Q: The target is thioredoxin from Clostridia: MAITHLKTSEFDQAVNAGEDLVVVDFFATWCGPCKMLSPVVERMAETYKDVHFYKVDIDEEPELAERFRVMSVPTLIYLKKGQVLDKSIGVVSPAEMENTINKLK

The starting minibinder is: SELERDLESYFFAQPSAKVYYEQFREAARKTKSSKKRRQLLELAEDTKKFKDETKERFRRGEFKSLKDLVREMFRVLNQHWAEYERIMRQ

Predicted starting complex, target first:
């Protein structure tokens, strides 16, 4: 299942829709660790259908990267109702990502 | 099971260290800066050594659990990636 890439213009509507947990994967195409993390995010999206997953390319959407102060990739931002609940910088294990999802959903 | 999740994380971390190593060496090959090249090659070698030494430390029982090993692997990989980003921004 492909994860939706958000543009700056789409972001607020997507992350404010409903009350479910939203996870946004900030990445760059030149980032090796980002490419390793991407299949894990896709698997979480398949497993946790009550959680909404999106990707943001920091080179294509610099305003979003600035807004969330994303200074390194990959960065996962966890939100509910547009409010940031947690921020994960760097590569995290599948087990750690799953633990965070279950804590926040 | 908990063990299955920890094993999955461990097997995810192993290829990640190799990907980091290869990316650092490729960046070293491409840069025209002798300083950056030296730093990137050293970082690549440190990443390879970390991978090999961590496997041996686990075999010797130096970690309380697979979970602790996995946790340490990701901590170090994130440190190496942060150093790579710092070098590239010079």
């Amino acid at each position: 299942m492909a994860i939706t890439h958000l543009k700056t213009s789409e972001f607020d509507q997507a992350v404010n829709a409903g009350e479910d947990l939203v996870v946004v994967d900030f990445f760059a195409t030149w980032c090796g660790p980002c490419k390793m993390l991407s299949p894990v995010v896709e698997r979480m999206a398949e497993t946790y259908k009550d959680v909404h997953f999106y990707k943001v390319d920091i080179d294509e959407e610099p305003e979003l990267a600035e807004r969330f102060r994303v200074m390194s990739v990959p960065t996962l931002i966890y939100l509910k109702k547009g409010q940031v609940l947690d921020k994960s910088i760097g590569v995290v294990s599948p087990a750690e990502m799953e633990n965070t999802i279950n804590k926040l959903k | 099971s908990e063990l299955e999740r920890d094993l999955e994380s461990y097997f995810f971390a192993q290829p990640s260290a190799k990907v980091y190593y290869e990316q650092f060496r490729e960046a070293a090959r491409k840069t025209k800066s002798s300083k950056k090249r030296r730093q990137l090659l050293e970082l690549a070698e440190d990443t390879k050594k970390f991978k090999d030494e961590t496997k041996e430390r686990f075999r010797r029982g130096e970690f309380k659990s697979l979970k602790d090993l996995v946790r340490e692997m990701f901590r170090v990989l994130n440190q190496h990636w942060a150093e790579y980003e710092r070098i590239m921004r010079q």

A: All structures and binding outcomes discussed here are computed predictions, not measurements.

Q: What happens with methionine in place of Phe12, in the binder's first helix?

A: Phe12 rests against the target's Met36, Val40, Val91 and Pro94. Predicted binding is reduced, so the starting design remains the reference. The mutant cannot be placed reliably on the target, leaving its contacts unknown, but a flexible chain may fill this hydrophobic patch less well than a ring.

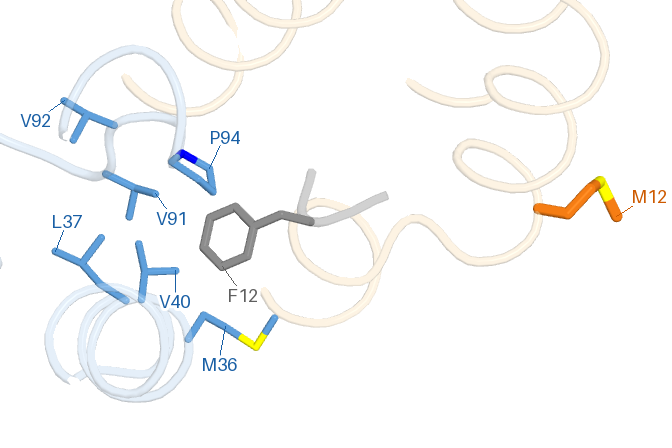
Methionine (orange) in place of Phe12 (gray), overlaid on the reference pose, with target residues including Met36, Val40, Val91 and Pro94 in blue. Only one of the repeated predictions is pictured each time, with dashes for its possible hydrogen bonds; only those that persist from model to model count as bonds in the text.

Q: And leucine in place of Ser16, one turn along?

A: Ser16 only grazes the target's Met36. The swap greatly improves predicted binding, and this mutant becomes the reference. Leucine reaches the target's Pro33, Met36 and Val91, probably burying a nonpolar surface that the small, polar serine leaves uncovered.

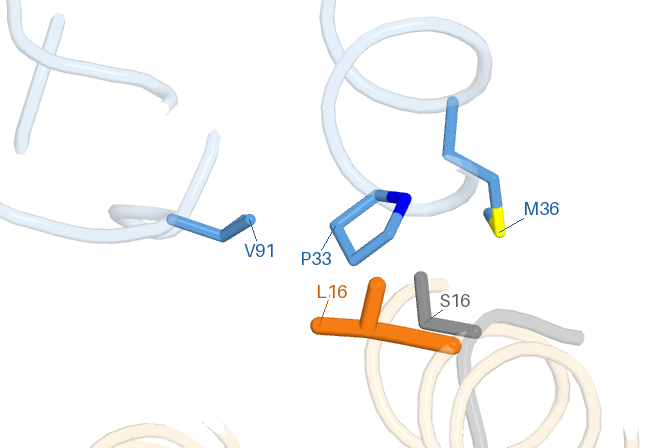
Leucine in place of Ser16, beside target Pro33, Met36 and Val91.

Q: What about histidine in place of Val19, in the same helix?

A: Val19 lies against the target's Gly32 and Met36. Predicted binding is greatly reduced, so valine stays. Histidine touches the same pair, but the binder's Pro15 loses contact with target Met36, and its Gln23 loses a hydrogen bond to the backbone of target Gly32. The bulkier ring may push these neighbors away.

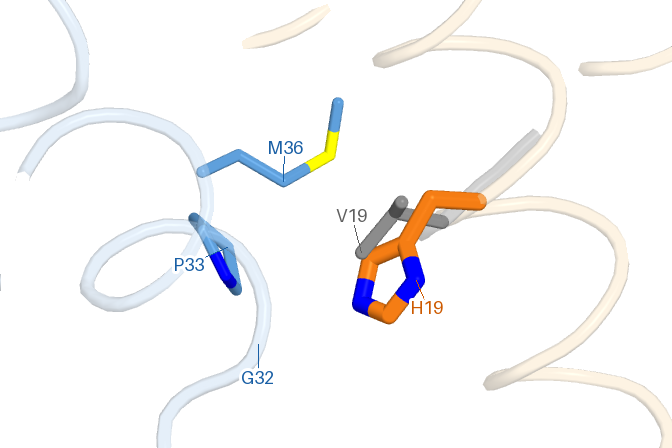
Histidine in place of Val19, near target Gly32, Pro33 and Met36.

Q: How does aspartate in place of Val19 fare?

A: Replacing the same valine over target Gly32 and Met36 again reduces predicted binding, and the swap is dropped. Aspartate keeps only the Met36 contact, although the binder's Trp81 now touches target Trp30. A charge beside this nonpolar surface is probably costly because it must shed water.

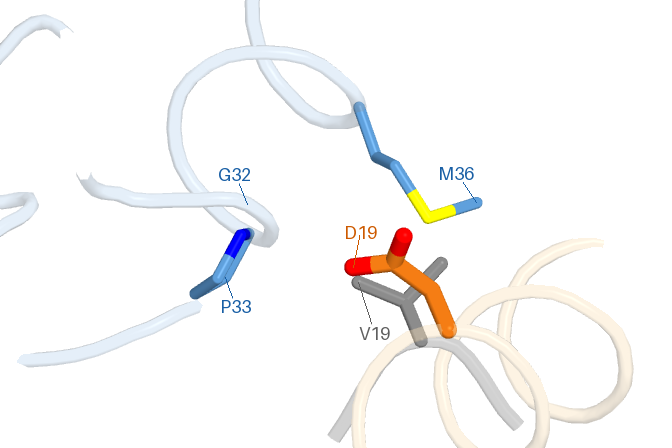
Aspartate in place of Val19, near target Gly32, Pro33 and Met36.

Q: What does methionine in place of Tyr20 do?

A: Tyr20, also in the first helix, leans on the target's Pro33. Predicted binding is greatly improved, making this the reference, with Leu16 and Met20. Methionine keeps the proline contact, and the binder's Trp81 gains one with target Trp30. A slimmer, flexible chain may let the surfaces settle together, though that tryptophan contact also appears with Asp19 and cannot alone explain the gain.

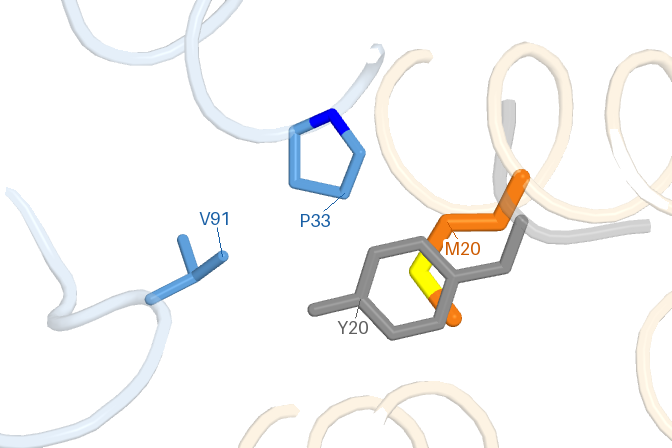
Methionine in place of Tyr20, with target Pro33 and Val91.

Q: Suppose a mutant has tyrosine in place of Phe12, isoleucine in place of Lys36 and arginine in place of Lys49?

A: In the reference, Phe12 touches the target's Met36, Leu37, Val40, Val91 and Pro94, while both lysines, in the binder's second helix, make no lasting contact. Predicted binding is essentially unchanged, and none of the swaps is kept. Tyrosine still meets target Met36, Val40 and Pro94, and its hydrogen bonds to the Met36 and Leu37 backbone may offset the lost packing. Neither second-helix replacement engages the target.

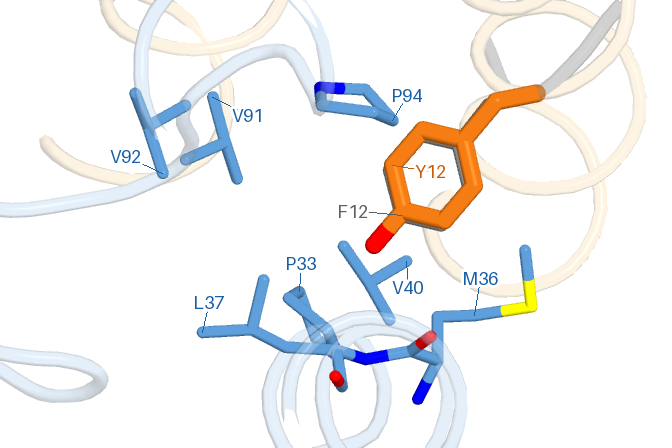
Tyrosine in place of Phe12, among target residues including Met36, Leu37, Val40 and Pro94.

Q: What about glycine in place of Asn78, in the third helix?

A: Asn78 sits against the target's Gly90 and Val91 and hydrogen-bonds to the Val91 backbone. Predicted binding is about the same, so asparagine stays. Glycine hardly reaches target Val91, which loses the binder's Phe12 and Leu16 but gains its Trp81. The binder's Glu8 also approaches the like-charged target Glu98. The asparagine's hydrogen bond appears dispensable.

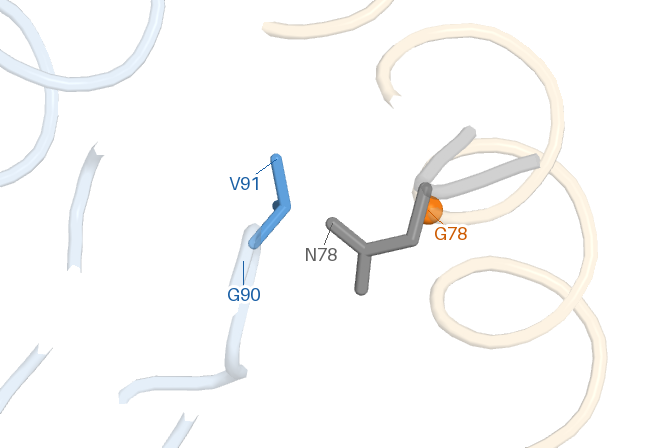
Glycine in place of Asn78, beside target Gly90 and Val91.

Q: And histidine in place of Val70?

A: This third-helix valine just brushes the target's Ser93. The swap leaves predicted binding essentially unchanged and is not kept. Histidine finds no stable partner, suggesting a peripheral position, and a new salt bridge from binder Arg71 to target Glu96 brings no evident net benefit.

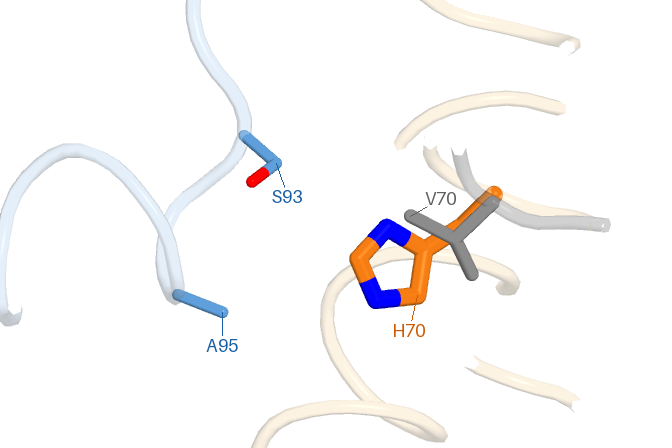
Histidine in place of Val70, near target Ser93 and Ala95.

Q: What does tyrosine in place of Phe12 do alone?

A: Phe12 occupies the patch formed by target Met36, Leu37, Val40, Val91 and Pro94. Predicted binding is about unchanged, and the reference stands. Tyrosine again trades some packing for hydrogen bonds to the backbone of target Met36 and Leu37. Given methionine's result, the aromatic ring seems to be what counts.

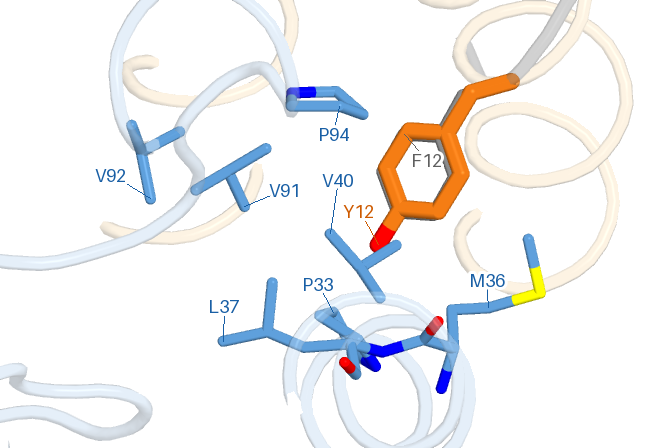
Tyrosine in place of Phe12, with target residues including Met36, Leu37 and Val91.

Q: How about glycine in place of Val19?

A: Valine still covers target Gly32 and Met36 in the reference. Without it, predicted binding is essentially unchanged, so the swap is not adopted. Glycine makes no lasting contact, which suggests that histidine and aspartate suffer from added bulk or charge more than from losing valine, although they are compared with an earlier reference.

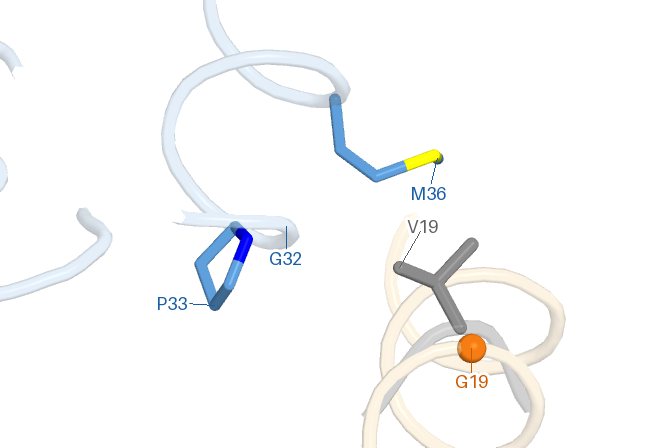
Glycine in place of Val19, near target Gly32, Pro33 and Met36.

Q: And lysine in place of Arg5?

A: Arg5, early in the first helix, rests on the target's Ala95. There is no real change in predicted binding, and arginine stays. Lysine only skims target Ala95, Glu98 and Asn99, but it preserves the positive charge, which may suffice here.

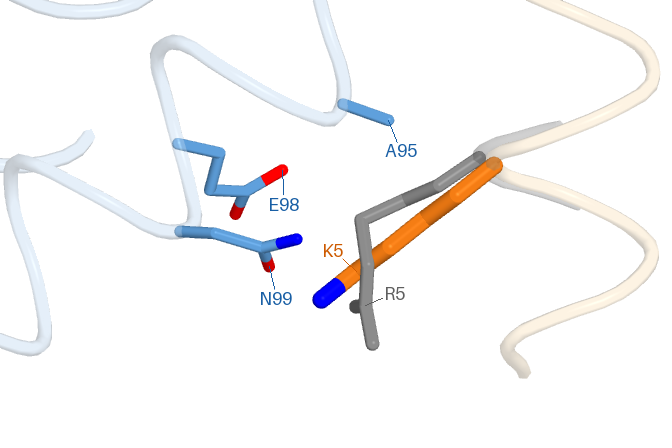
Lysine in place of Arg5, near target Ala95, Glu98 and Asn99.

Q: What comes of isoleucine in place of Glu85, in the third helix?

A: Glu85 touches the target's Ser72 and hydrogen-bonds to it and to the backbone of target Val73. Predicted binding is about unchanged, so the reference holds. Isoleucine keeps the serine contact without either bond, while the binder's Arg89 gains a hydrogen bond to the backbone of target Met71, perhaps compensating.

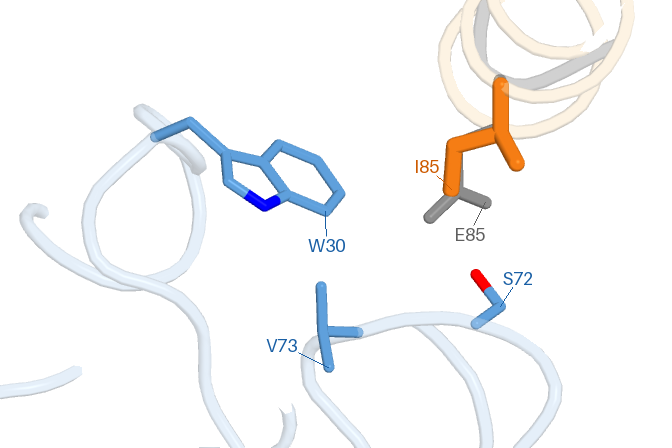
Isoleucine in place of Glu85, beside target Trp30, Ser72 and Val73.

Q: What if a mutant combines phenylalanine in place of Ser9, leucine in place of Val19 and threonine in place of Asn78?

A: Ser9 hydrogen-bonds to the backbone of target Ala95, Val19 covers target Gly32 and Met36, and Asn78 meets target Gly90 and Val91. Predicted binding is greatly reduced, and all three swaps are discarded. Phenylalanine exchanges the serine's bond for packing against target Pro94 and Ala95, leucine keeps valine's partners, and threonine retains only the bond to the target's Val91 backbone.

Elsewhere, binder Phe12 loses target Leu37 and Val91, although binder Phe74 gains target Pro94 and binder Arg89 bonds to target Met71. Extra bulk at positions 9 or 19 may unseat the first helix, but no single swap can be blamed.

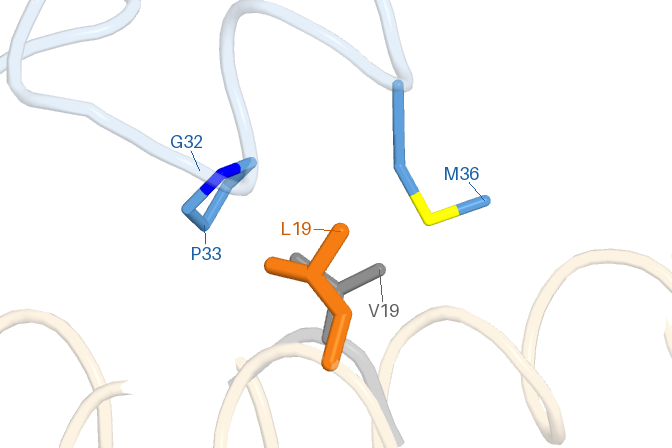
Leucine in place of Val19, near target Gly32, Pro33 and Met36.

Q: And isoleucine in place of Arg57, methionine in place of Phe74 and leucine in place of Glu85?

A: Arg57, in the second helix, has no stable target partner. In the third, Phe74 lies along target Val91, Val92 and Ser93, and Glu85 bonds to target Ser72 and Val73. Predicted binding is improved, and all three swaps enter the reference.

Methionine keeps phenylalanine's partners, leucine touches target Trp30 and Ser72, and isoleucine stays off the interface. Binder Phe12 gains target Ser93 and binder Arg89 bonds to the backbone of target Met71, while binder Pro15 loses target Met36. Leucine's nonpolar contact with the tryptophan plausibly helps, but the contributions cannot be separated.

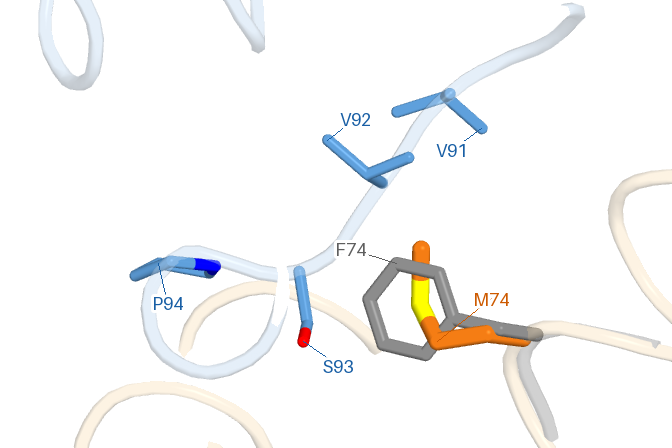
Methionine in place of Phe74, beside target Val91, Val92, Ser93 and Pro94.

Q: What about aspartate in place of Ser9, arginine in place of Lys49 and lysine in place of Gln79?

A: Only Ser9 engages the target, through the Ala95 backbone. Predicted binding is essentially unchanged, and nothing is carried forward. Aspartate keeps that bond, adds one to target Ser93 and nestles against both residues, while binder Arg5 picks up target Ala95. The other replacements make no lasting contact. The cost of partly burying a charge may cancel the extra bond.

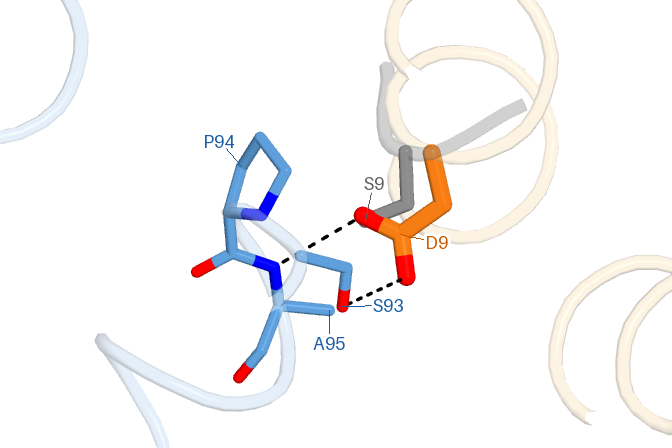
Aspartate in place of Ser9, beside target Ser93, Pro94 and Ala95.

Q: How does glutamine in place of Ala27 fare?

A: Ala27, in the first helix, has no regular contact with the target. With predicted binding about unchanged, alanine stays. Glutamine finds no partner either, which probably explains the result, though binder Pro15 regains target Met36 and binder Trp81 loses target Trp30.

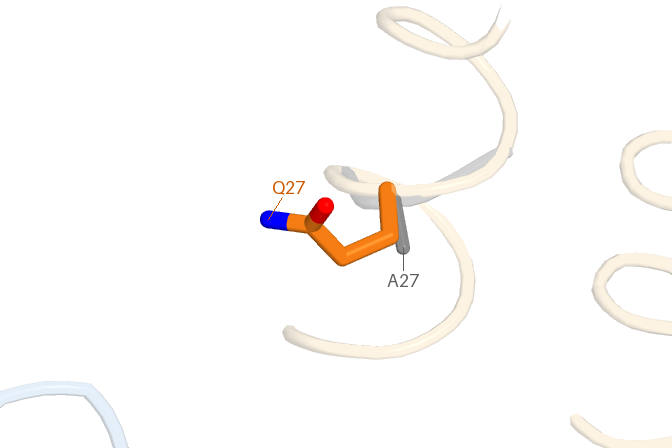
Glutamine in place of Ala27, with no target residue near enough to be drawn.

Q: Which design is best overall?

A: It is the mutant carrying Leu16, Met20, Ile57, Met74 and Leu85. Its predicted binding is greatly improved over the start, and its interface is modelled with confidence. Its sequence is: SELERDLESYFFAQPLAKVMYEQFREAARKTKSSKKRRQLLELAEDTKKFKDETKEIFRRGEFKSLKDLVREMMRVLNQHWAEYLRIMRQ

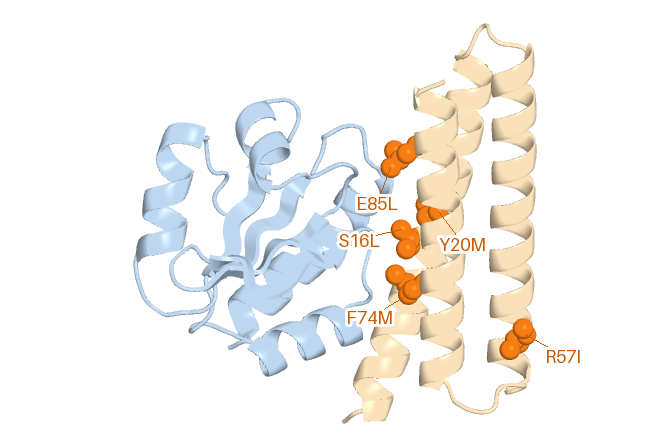
The final complex, with the target pale blue, the binder pale orange and side chains that differ from the start as orange spheres.

Q: What does this target want from a binder?

A: The predictions favor well-fitted nonpolar side chains over the target's Pro33, Met36 and Val91 and their neighbors. On the binder's first helix, that means an aromatic ring at 12, leucine at 16 and methionine at 20. On the third, Trp81 covers target Trp30, Cys31 and Pro33, flanked by Met74 and Leu85, which are supported only as a set with Ile57.

Around this core, the binder's Ser9, Gln23, Asn78 and Arg89 hydrogen-bond to the target backbone, and its Arg5 and Glu8 pair with target Glu98 and Arg43. Extra polar contacts bring little predicted gain, and the bond at 78 can be spared. The predictions argue against methionine at 12, histidine or aspartate at 19, and, less certainly, enlarging 9 and 19 together. They favor keeping position 19 small and uncharged.